The target was a MurR/RpiR family transcriptional regulator from the Sinorhizobium/Ensifer group, possibly a single domain of it: MKVSEATRRPGDVTELRAMVASRALRLPRQLEQVARKALARPDLIAFGSARSVASACSVSPTTVTRLATVLGFESFRDFKTFFQQHLRKMSHS

The starting design was a 64-residue minibinder: DLRWENLSKENRKIFLEMVDEYDAMFDKEVEKRGGLSKEELEELYNEYDEAILKRFKEIVAENQ

Folding the sequences together gives this model.
């Protein structure tokens, strides 16, 4: 089994929610805090910076960017884009 | 605390357009520089990310 190749980025927020809820990823506590916050407040990620998200979650900015990597995103920016696209789908007007 | 649901249609459009513009600028800068370390990429990303956030907060504050 390959560690990095076994991690597939979720295709949408619904899939991410299922991944977190199933605990298949076995996220460390701080990473799980960020993941759960992002699912509760996708706009916080979509609008935020690594620093502002870290402040909201009471973690370091490195923890925020590490979550993106662990989830299979290339970067925090890819992670933000994922949530921005989610918000676009929810907003028609 | 900025909430997506409290933004006007105009502000939502402005935000998404700004994100698209900065995203393209970031990608071009990364390709132009080439060979950036992880640390250098992170620093450049933070600059673009904070510029977007700062500019968006200003627009929202002045148009609300």
């Amino acid at each position: 089994m390959k560690v990095s190749e076994a991690t597939r980025r979720p295709g949408d927020v619904t899939e991410l929610r299922a991944m977190v809820a199933s605990r298949a990823l076995r996220l460390p506590r701080q990473l799980e805090q960020v993941a759960r916050k992002a699912l509760a407040r996708p706009d916080l990620i979509a609008f935020g910076s690594a620093r502002s998200v870290a402040s909201a979650c009471s973690v370091s900015p490195t923890t925020v960017t590490r979550l993106a990597t662990v989830l299979g995103f290339e970067s925090f920016r890819d992670f933000k884009t994922f949530f921005q696209q989610h918000l676009r789908k929810m907003s028609h007007s | 605390d900025l909430r997506w649901e409290n933004l006007s249609k105009e502000n939502r459009k402005i935000f998404l357009e700004m994100v698209d513009e900065y995203d393209a600028m970031f990608d071009k800068e990364v390709e132009k520089r080439g060979g950036l370390s992880k640390e250098e990429l992170e620093e450049l990303y933070n600059e673009y990310d904070e510029a977007i956030l700062k500019r968006f907060k200003e627009i929202v504050a002045e148009n609300q």

The site was mostly helical and rich in positive charge, with target R41, R51, R77, K80 and R88 spread around a nonpolar patch at F47 and L87. The binder met it with an N-terminal loop and two helices. In the loop, W4 lay against target D43, F47 and L87. The first helix placed F15 against target F47 and paired D20 and D23 with target R88 and R77. The second paired D49 and E50 with target K80 and R51.

The structures and the effects on binding described here all came from prediction, so they are plausible estimates and were never measured. Each step made one replacement in the parent, the best design up to that point, and was compared with it.

## Step 1: L16F

L16F, in the binder's first helix, left predicted binding about unchanged. The leucine had rested against target R88, and the larger phenylalanine also reached target F47, Q84 and L87. Elsewhere, binder E50 lost its salt bridge to target R51. The wider contact brought no net benefit, and the starting design remained the parent.

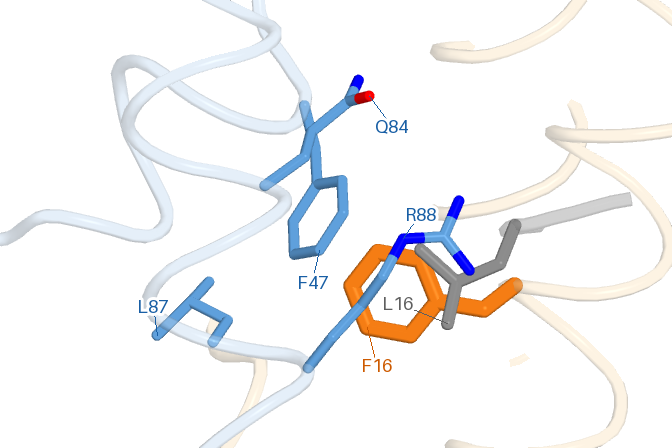
L16F beside target F47, Q84, L87 and R88, with the old side chain in gray, the new one in orange and target residues in blue. These views use one predicted model apiece and draw its polar contacts as dashes; some don't hold up in repeat predictions, and the text doesn't count them.

## Step 2: D20I

With D20I, one turn along the same helix, the design was less likely to bind, by the model. The aspartate had formed a salt bridge with target R88, whereas isoleucine only grazed that arginine. A charge pair had been traded for very little nonpolar contact, which probably explained the loss. D20 was kept.

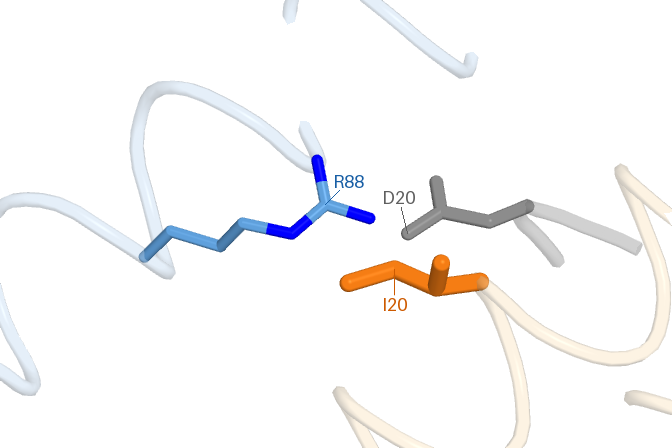
D20I and target R88.

## Step 3: L53Y

L53Y, in the second helix, made no clear difference to the modelled interaction. Leucine had only brushed target F47, G48, S49 and S52. Tyrosine settled against target G48 and S52, and binder Y45 gained contact with target K80. Closer contact with these small target residues seemed to be worth little, and the parent stayed as it was.

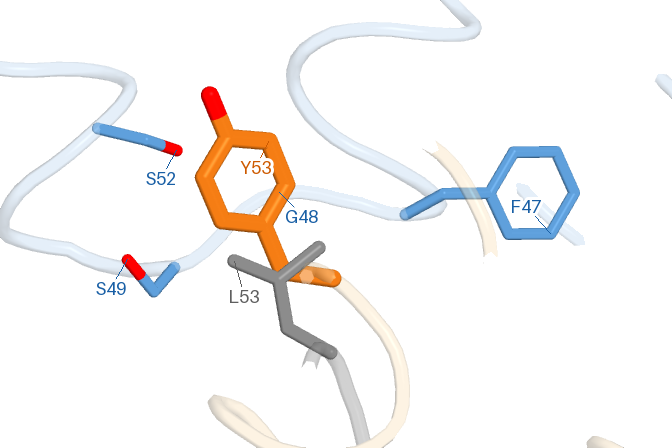
L53Y with target F47, G48, S49 and S52.

## Step 4: Y22F

Y22F gave about as good a predicted binder as the parent. Neither residue at this first-helix position made lasting contact with the target, so removing the hydroxyl group cost no interaction and added none. The replacement was not carried forward.

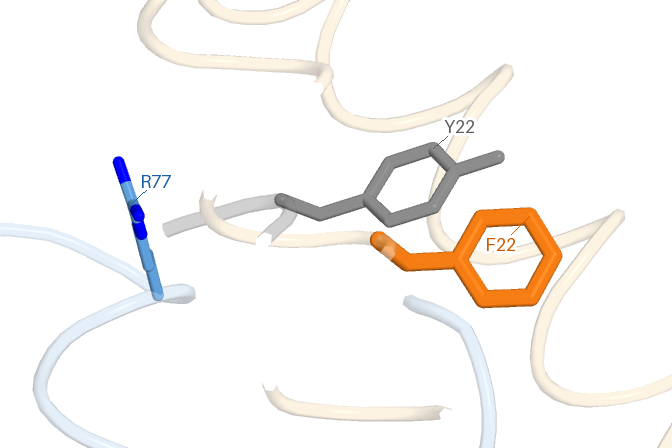
Y22F shown with target R77.

## Step 5: I52S

After I52S, in the second helix, predicted binding was greatly improved. Neither isoleucine nor serine touched the target consistently, and the only change noted at the interface was that binder D49 stopped resting against target S49 and K80. The contacts did not explain the gain. A small polar residue may have altered how the binder's own helices sat together, but that was conjecture. This design became the parent.

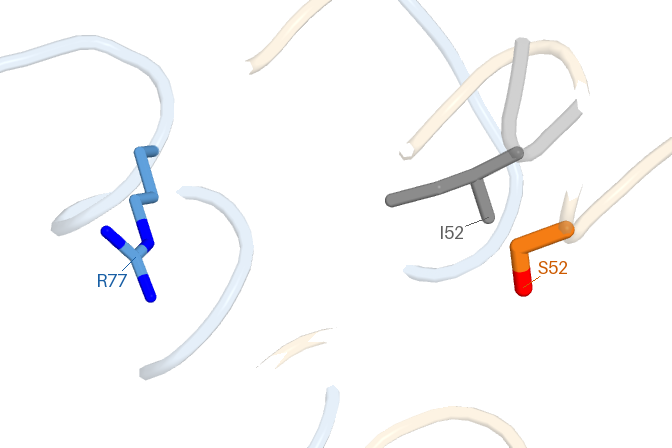
I52S shown with target R77.

## Step 6: D23E

Lengthening an acid in the first helix with D23E left the modelled interaction about as strong as before. Glutamate kept the salt bridge that aspartate had made with target R77, while binder D27 lost its own bridge to that arginine. Either acid appeared able to serve at position 23, and the parent retained D23.

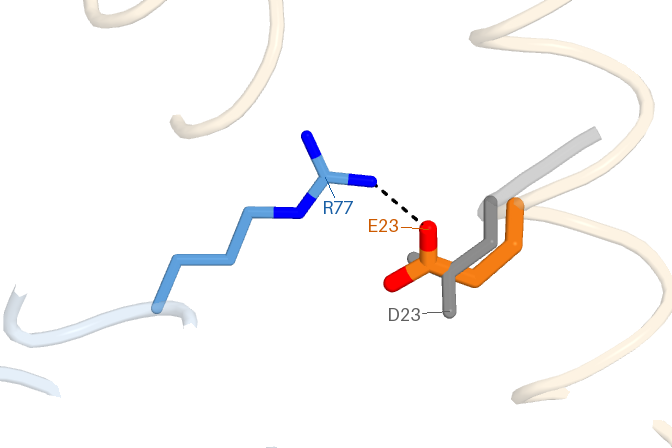
D23E and target R77.

## Step 7: L16R

L16R produced a much poorer predicted binder. Like leucine, arginine lay against target R88, but it now brought a positive charge close to another. It also made a hydrogen bond to target S91, while binder D49 and L53 gained contact with target K80 and F47, respectively. Repulsion from target R88 probably outweighed these additions. L16 stayed.

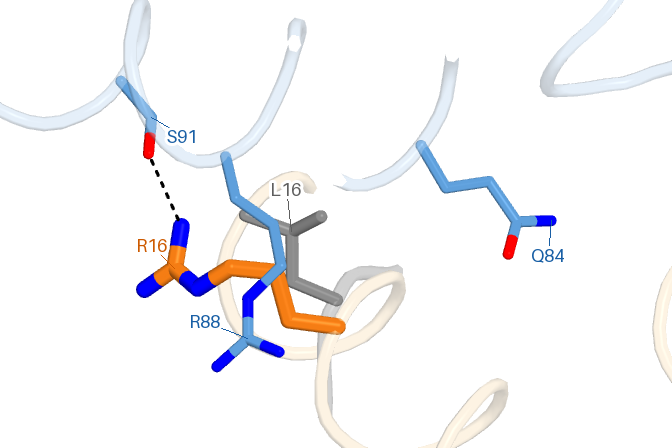
L16R with target Q84, R88 and S91.

## Step 8: D27G

Predicted binding was essentially unaffected by D27G, in the first helix. The aspartate's salt bridge to target R77 disappeared, and glycine made no lasting contact in its place. As in step 6, this bridge looked dispensable, perhaps because position 23 already offered the arginine an acid. With nothing gained, the parent kept D27.

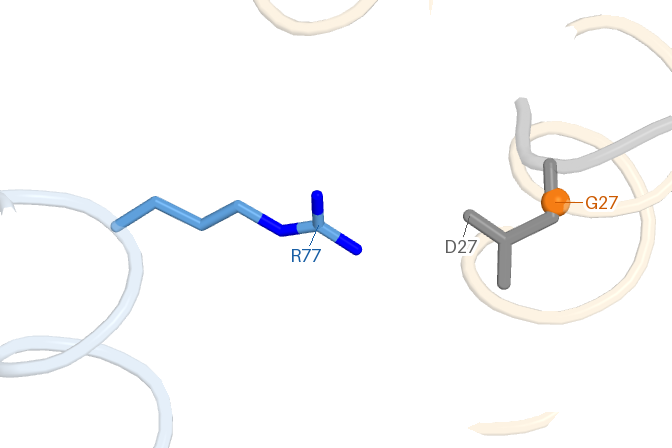
D27G and target R77.

## Step 9: R3Y

The modelled interaction got weaker with R3Y, in the N-terminal loop. Arginine had lain against target R41 despite their like charges. Tyrosine kept the contact and removed the repulsion, but binder D1 lost its salt bridge to target R41. That loss may have contributed, or the ring may have suited the loop less well. Relieving a like-charge contact was not enough in itself, and R3 was retained.

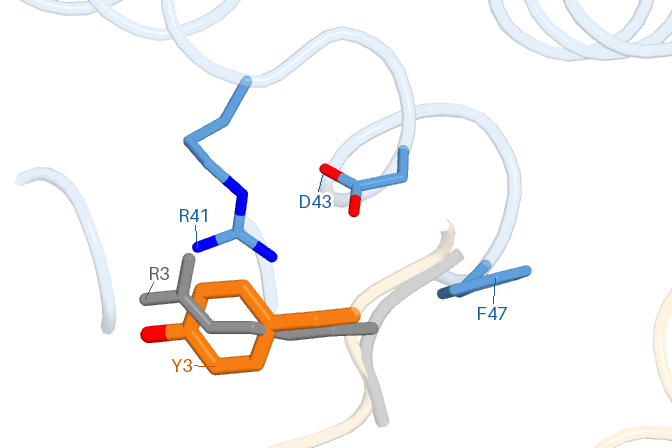
R3Y with target R41, D43 and F47.

## Step 10: V19M

V19M, in the first helix, made the design far less likely to bind, by the model. Valine and methionine both lay against target Q84, so the contacts gave no reason for so large a drop. Possibly the space suited a compact, branched side chain and could not comfortably take a longer, more flexible one. The replacement was dropped.

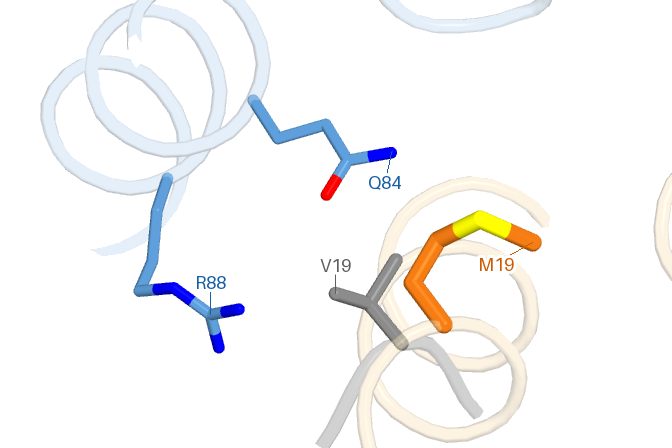
V19M with target Q84 and R88.

## Step 11: F15L

F15L reduced predicted binding. Leucine still touched target F47, as phenylalanine had, and binder L16 and V19 now reached that ring too. However, binder V19 left target Q84, and binder D23 lost its salt bridge to target R77. The pattern suggested that the first helix had shifted once the aromatic ring was gone, at a cost farther along its length. The parent was unchanged.

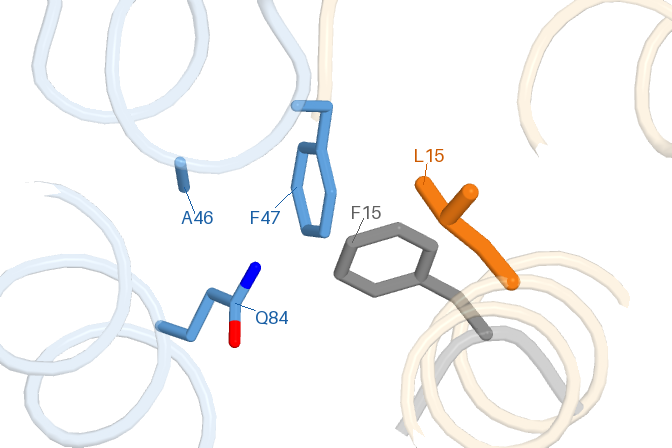
F15L with target A46, F47 and Q84.

## Step 12: E50I

With E50I, in the second helix, the design was about equally likely to bind, by the model. In this parent the glutamate made only glancing contact with target R51, and isoleucine had no persistent target partner. Binder D1 also lost its bridge to target R41. An acid so loosely engaged apparently contributed little, though nothing was gained by removing it, and E50 stayed.

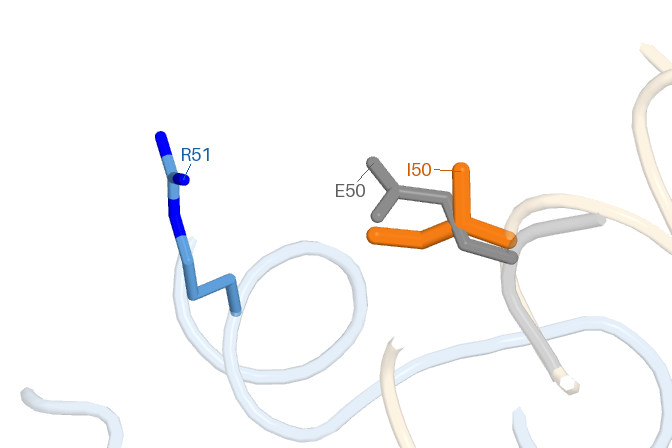
E50I and target R51.

## Step 13: F15Y

Adding a hydroxyl group through F15Y gave a better predicted binder. Tyrosine preserved the ring's contact with target F47 and added hydrogen bonds to the backbone of target A46 and to target Q84. The bridge from binder D1 to target R41 was lost, but that did not prevent the gain. Together with step 11, this suggested a spot that suited an aromatic ring and had polar partners within reach of its tip. The design, now carrying S52 and Y15, became the parent.

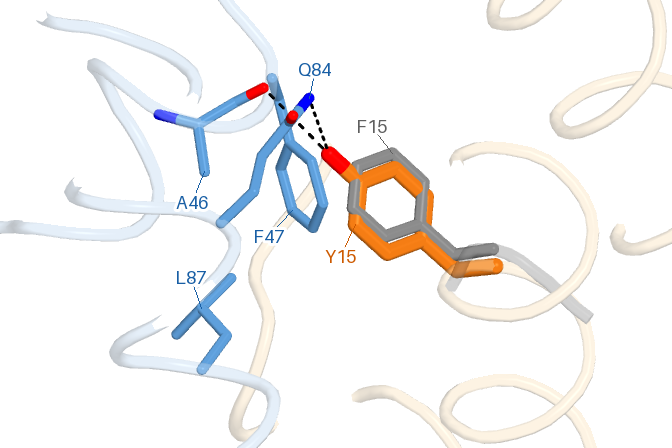
F15Y with target A46, F47, Q84 and L87.

## Step 14: L16F

L16F was tried again on the new parent, and predicted binding was reduced. Phenylalanine extended leucine's contact with target R88 to Q84 and L87, but did not reach target F47 as it had in step 1. Binder L7 gained contact with that ring. A replacement that had been neutral was now unfavorable, perhaps because the parent with Y15 and S52 accommodated the extra bulk less easily. L16 was kept.

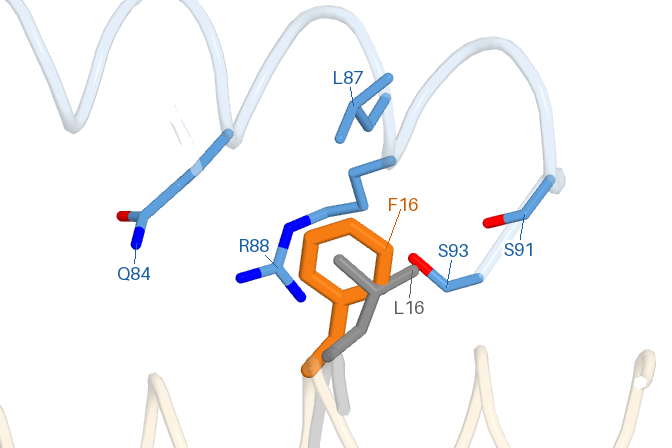
L16F with target Q84, L87, R88, S91 and S93.

## Step 15: L53I

L53I left the modelled interaction at much the same strength. Isoleucine sat more firmly against target F47, which leucine had only skimmed. As with tyrosine in step 3, closer contact from this second-helix position brought no clear reward, and the parent kept its leucine.

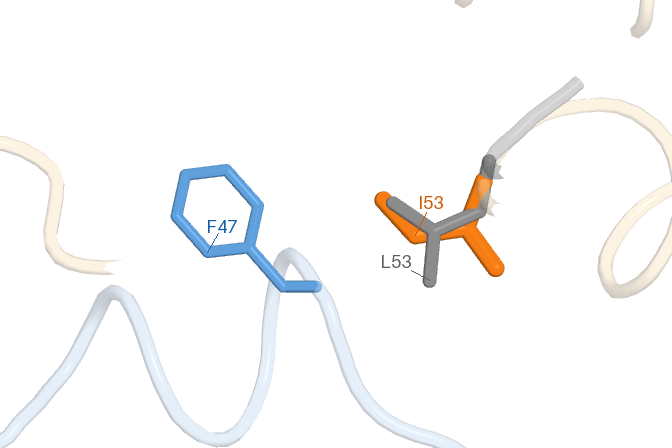
L53I and target F47.

## Step 16: F26R

F26R, in the first helix, weakened the modelled interaction sharply. Phenylalanine had rested against target R77, and arginine put a like charge beside it. Contacts changed widely: binder D1 and E43 gained salt bridges to target R41 and R51, and binder N46 gained a hydrogen bond to the backbone of target A50. Meanwhile, target Q84 lost its hydrogen bond with binder Y15 and its contact with binder V19. Repulsion at target R77 had plausibly pushed the binder into a less favorable position. The replacement was discarded.

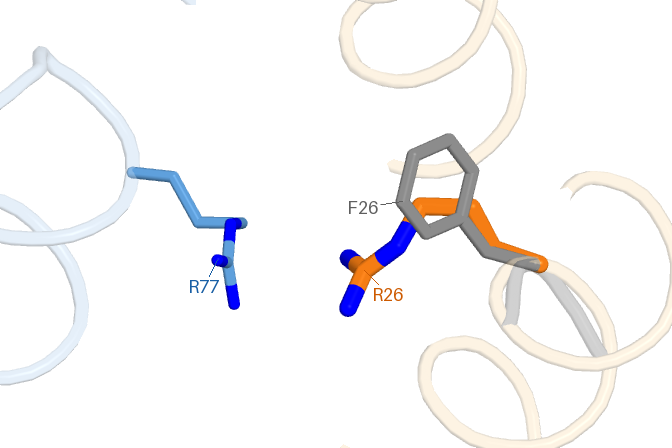
F26R and target R77, with the old binder laid onto the new pose.

## Step 17: L16I

The design became a poorer predicted binder with L16I. Both isomers lay against target R88, so the contacts did not account for the difference. Isoleucine branches closer to the backbone and is somewhat less favorable in a helix, either of which may have mattered. The parent again kept L16.

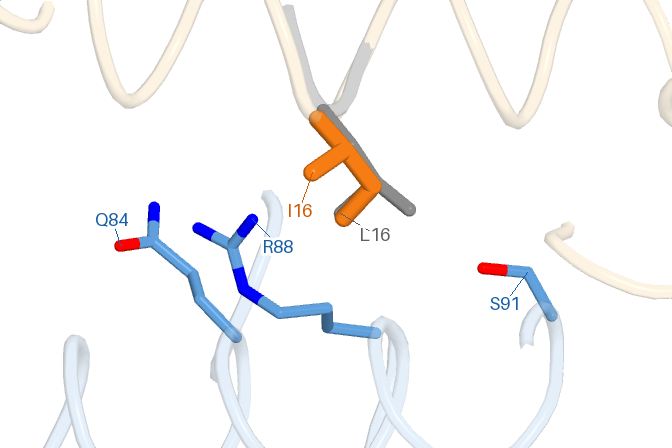
L16I with target Q84, R88 and S91.

## Step 18: F26L

With F26L, predicted binding was improved. Leucine kept the contact that phenylalanine had made with target R77, and binder D23 gained a backbone hydrogen bond with that residue. In the loop, binder D1 regained its salt bridge to target R41, and L2 made a backbone hydrogen bond to the same arginine. A smaller nonpolar side chain may have let the binder seat more closely, without the repulsion seen in step 16. This replacement was carried forward.

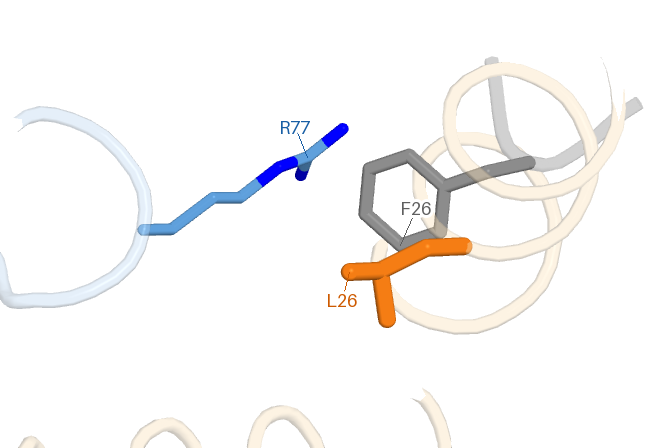
F26L and target R77.

## The final design

The best design combined I52S, F15Y and F26L: DLRWENLSKENRKIYLEMVDEYDAMLDKEVEKRGGLSKEELEELYNEYDEASLKRFKEIVAENQ

It was a far better predicted binder than the starting design, and its interface was modelled with confidence.

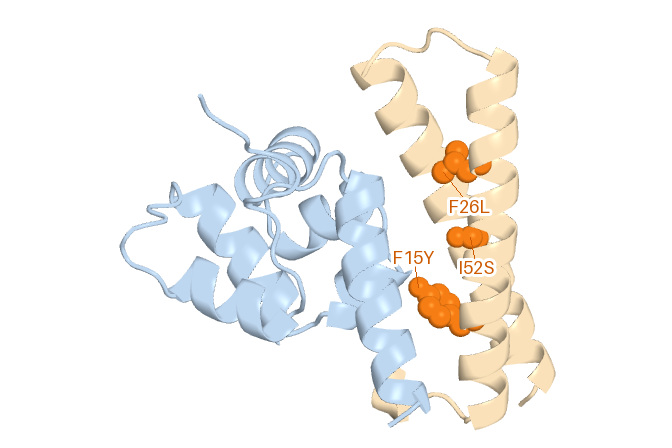
The whole final complex, with the target in pale blue, the binder in pale orange and the side chains that differ from the start as orange spheres.

## What the target wanted

The predictions favored a nonpolar core around target F47, supplied by binder L2, W4, Y15 and L53. Position 15 did best with tyrosine, whose ring met target F47 and whose hydroxyl could reach target A46 and Q84. Nearby, the preferences were for particular nonpolar shapes: leucine at 16 against target R88, valine at 19 against target Q84, and leucine at 26 against target R77. Away from direct contact, serine was strongly preferred to isoleucine at binder position 52, for reasons that remained unclear.

Around this core, the predictions favored acids facing the target's basic residues, though unequally. Binder D20, paired with target R88, was costly to replace with isoleucine. Position 23 accepted either acid opposite target R77, while the acids at 27 and 50 could each be spared. Other final contacts, including binder D49 with target K80, E43 and N46 with target R51, and Y45 with target R77, were never tested by replacement, and neither were L2 and W4.

The clearest things to avoid, by the model, were arginine at binder positions 16 and 26, where it faced target arginines, and methionine at 19. The charge rule had an exception in the loop, where binder R3 fared better than tyrosine beside target R41. Extra contact alone, as at positions 16 and 53, did not make a better predicted binder.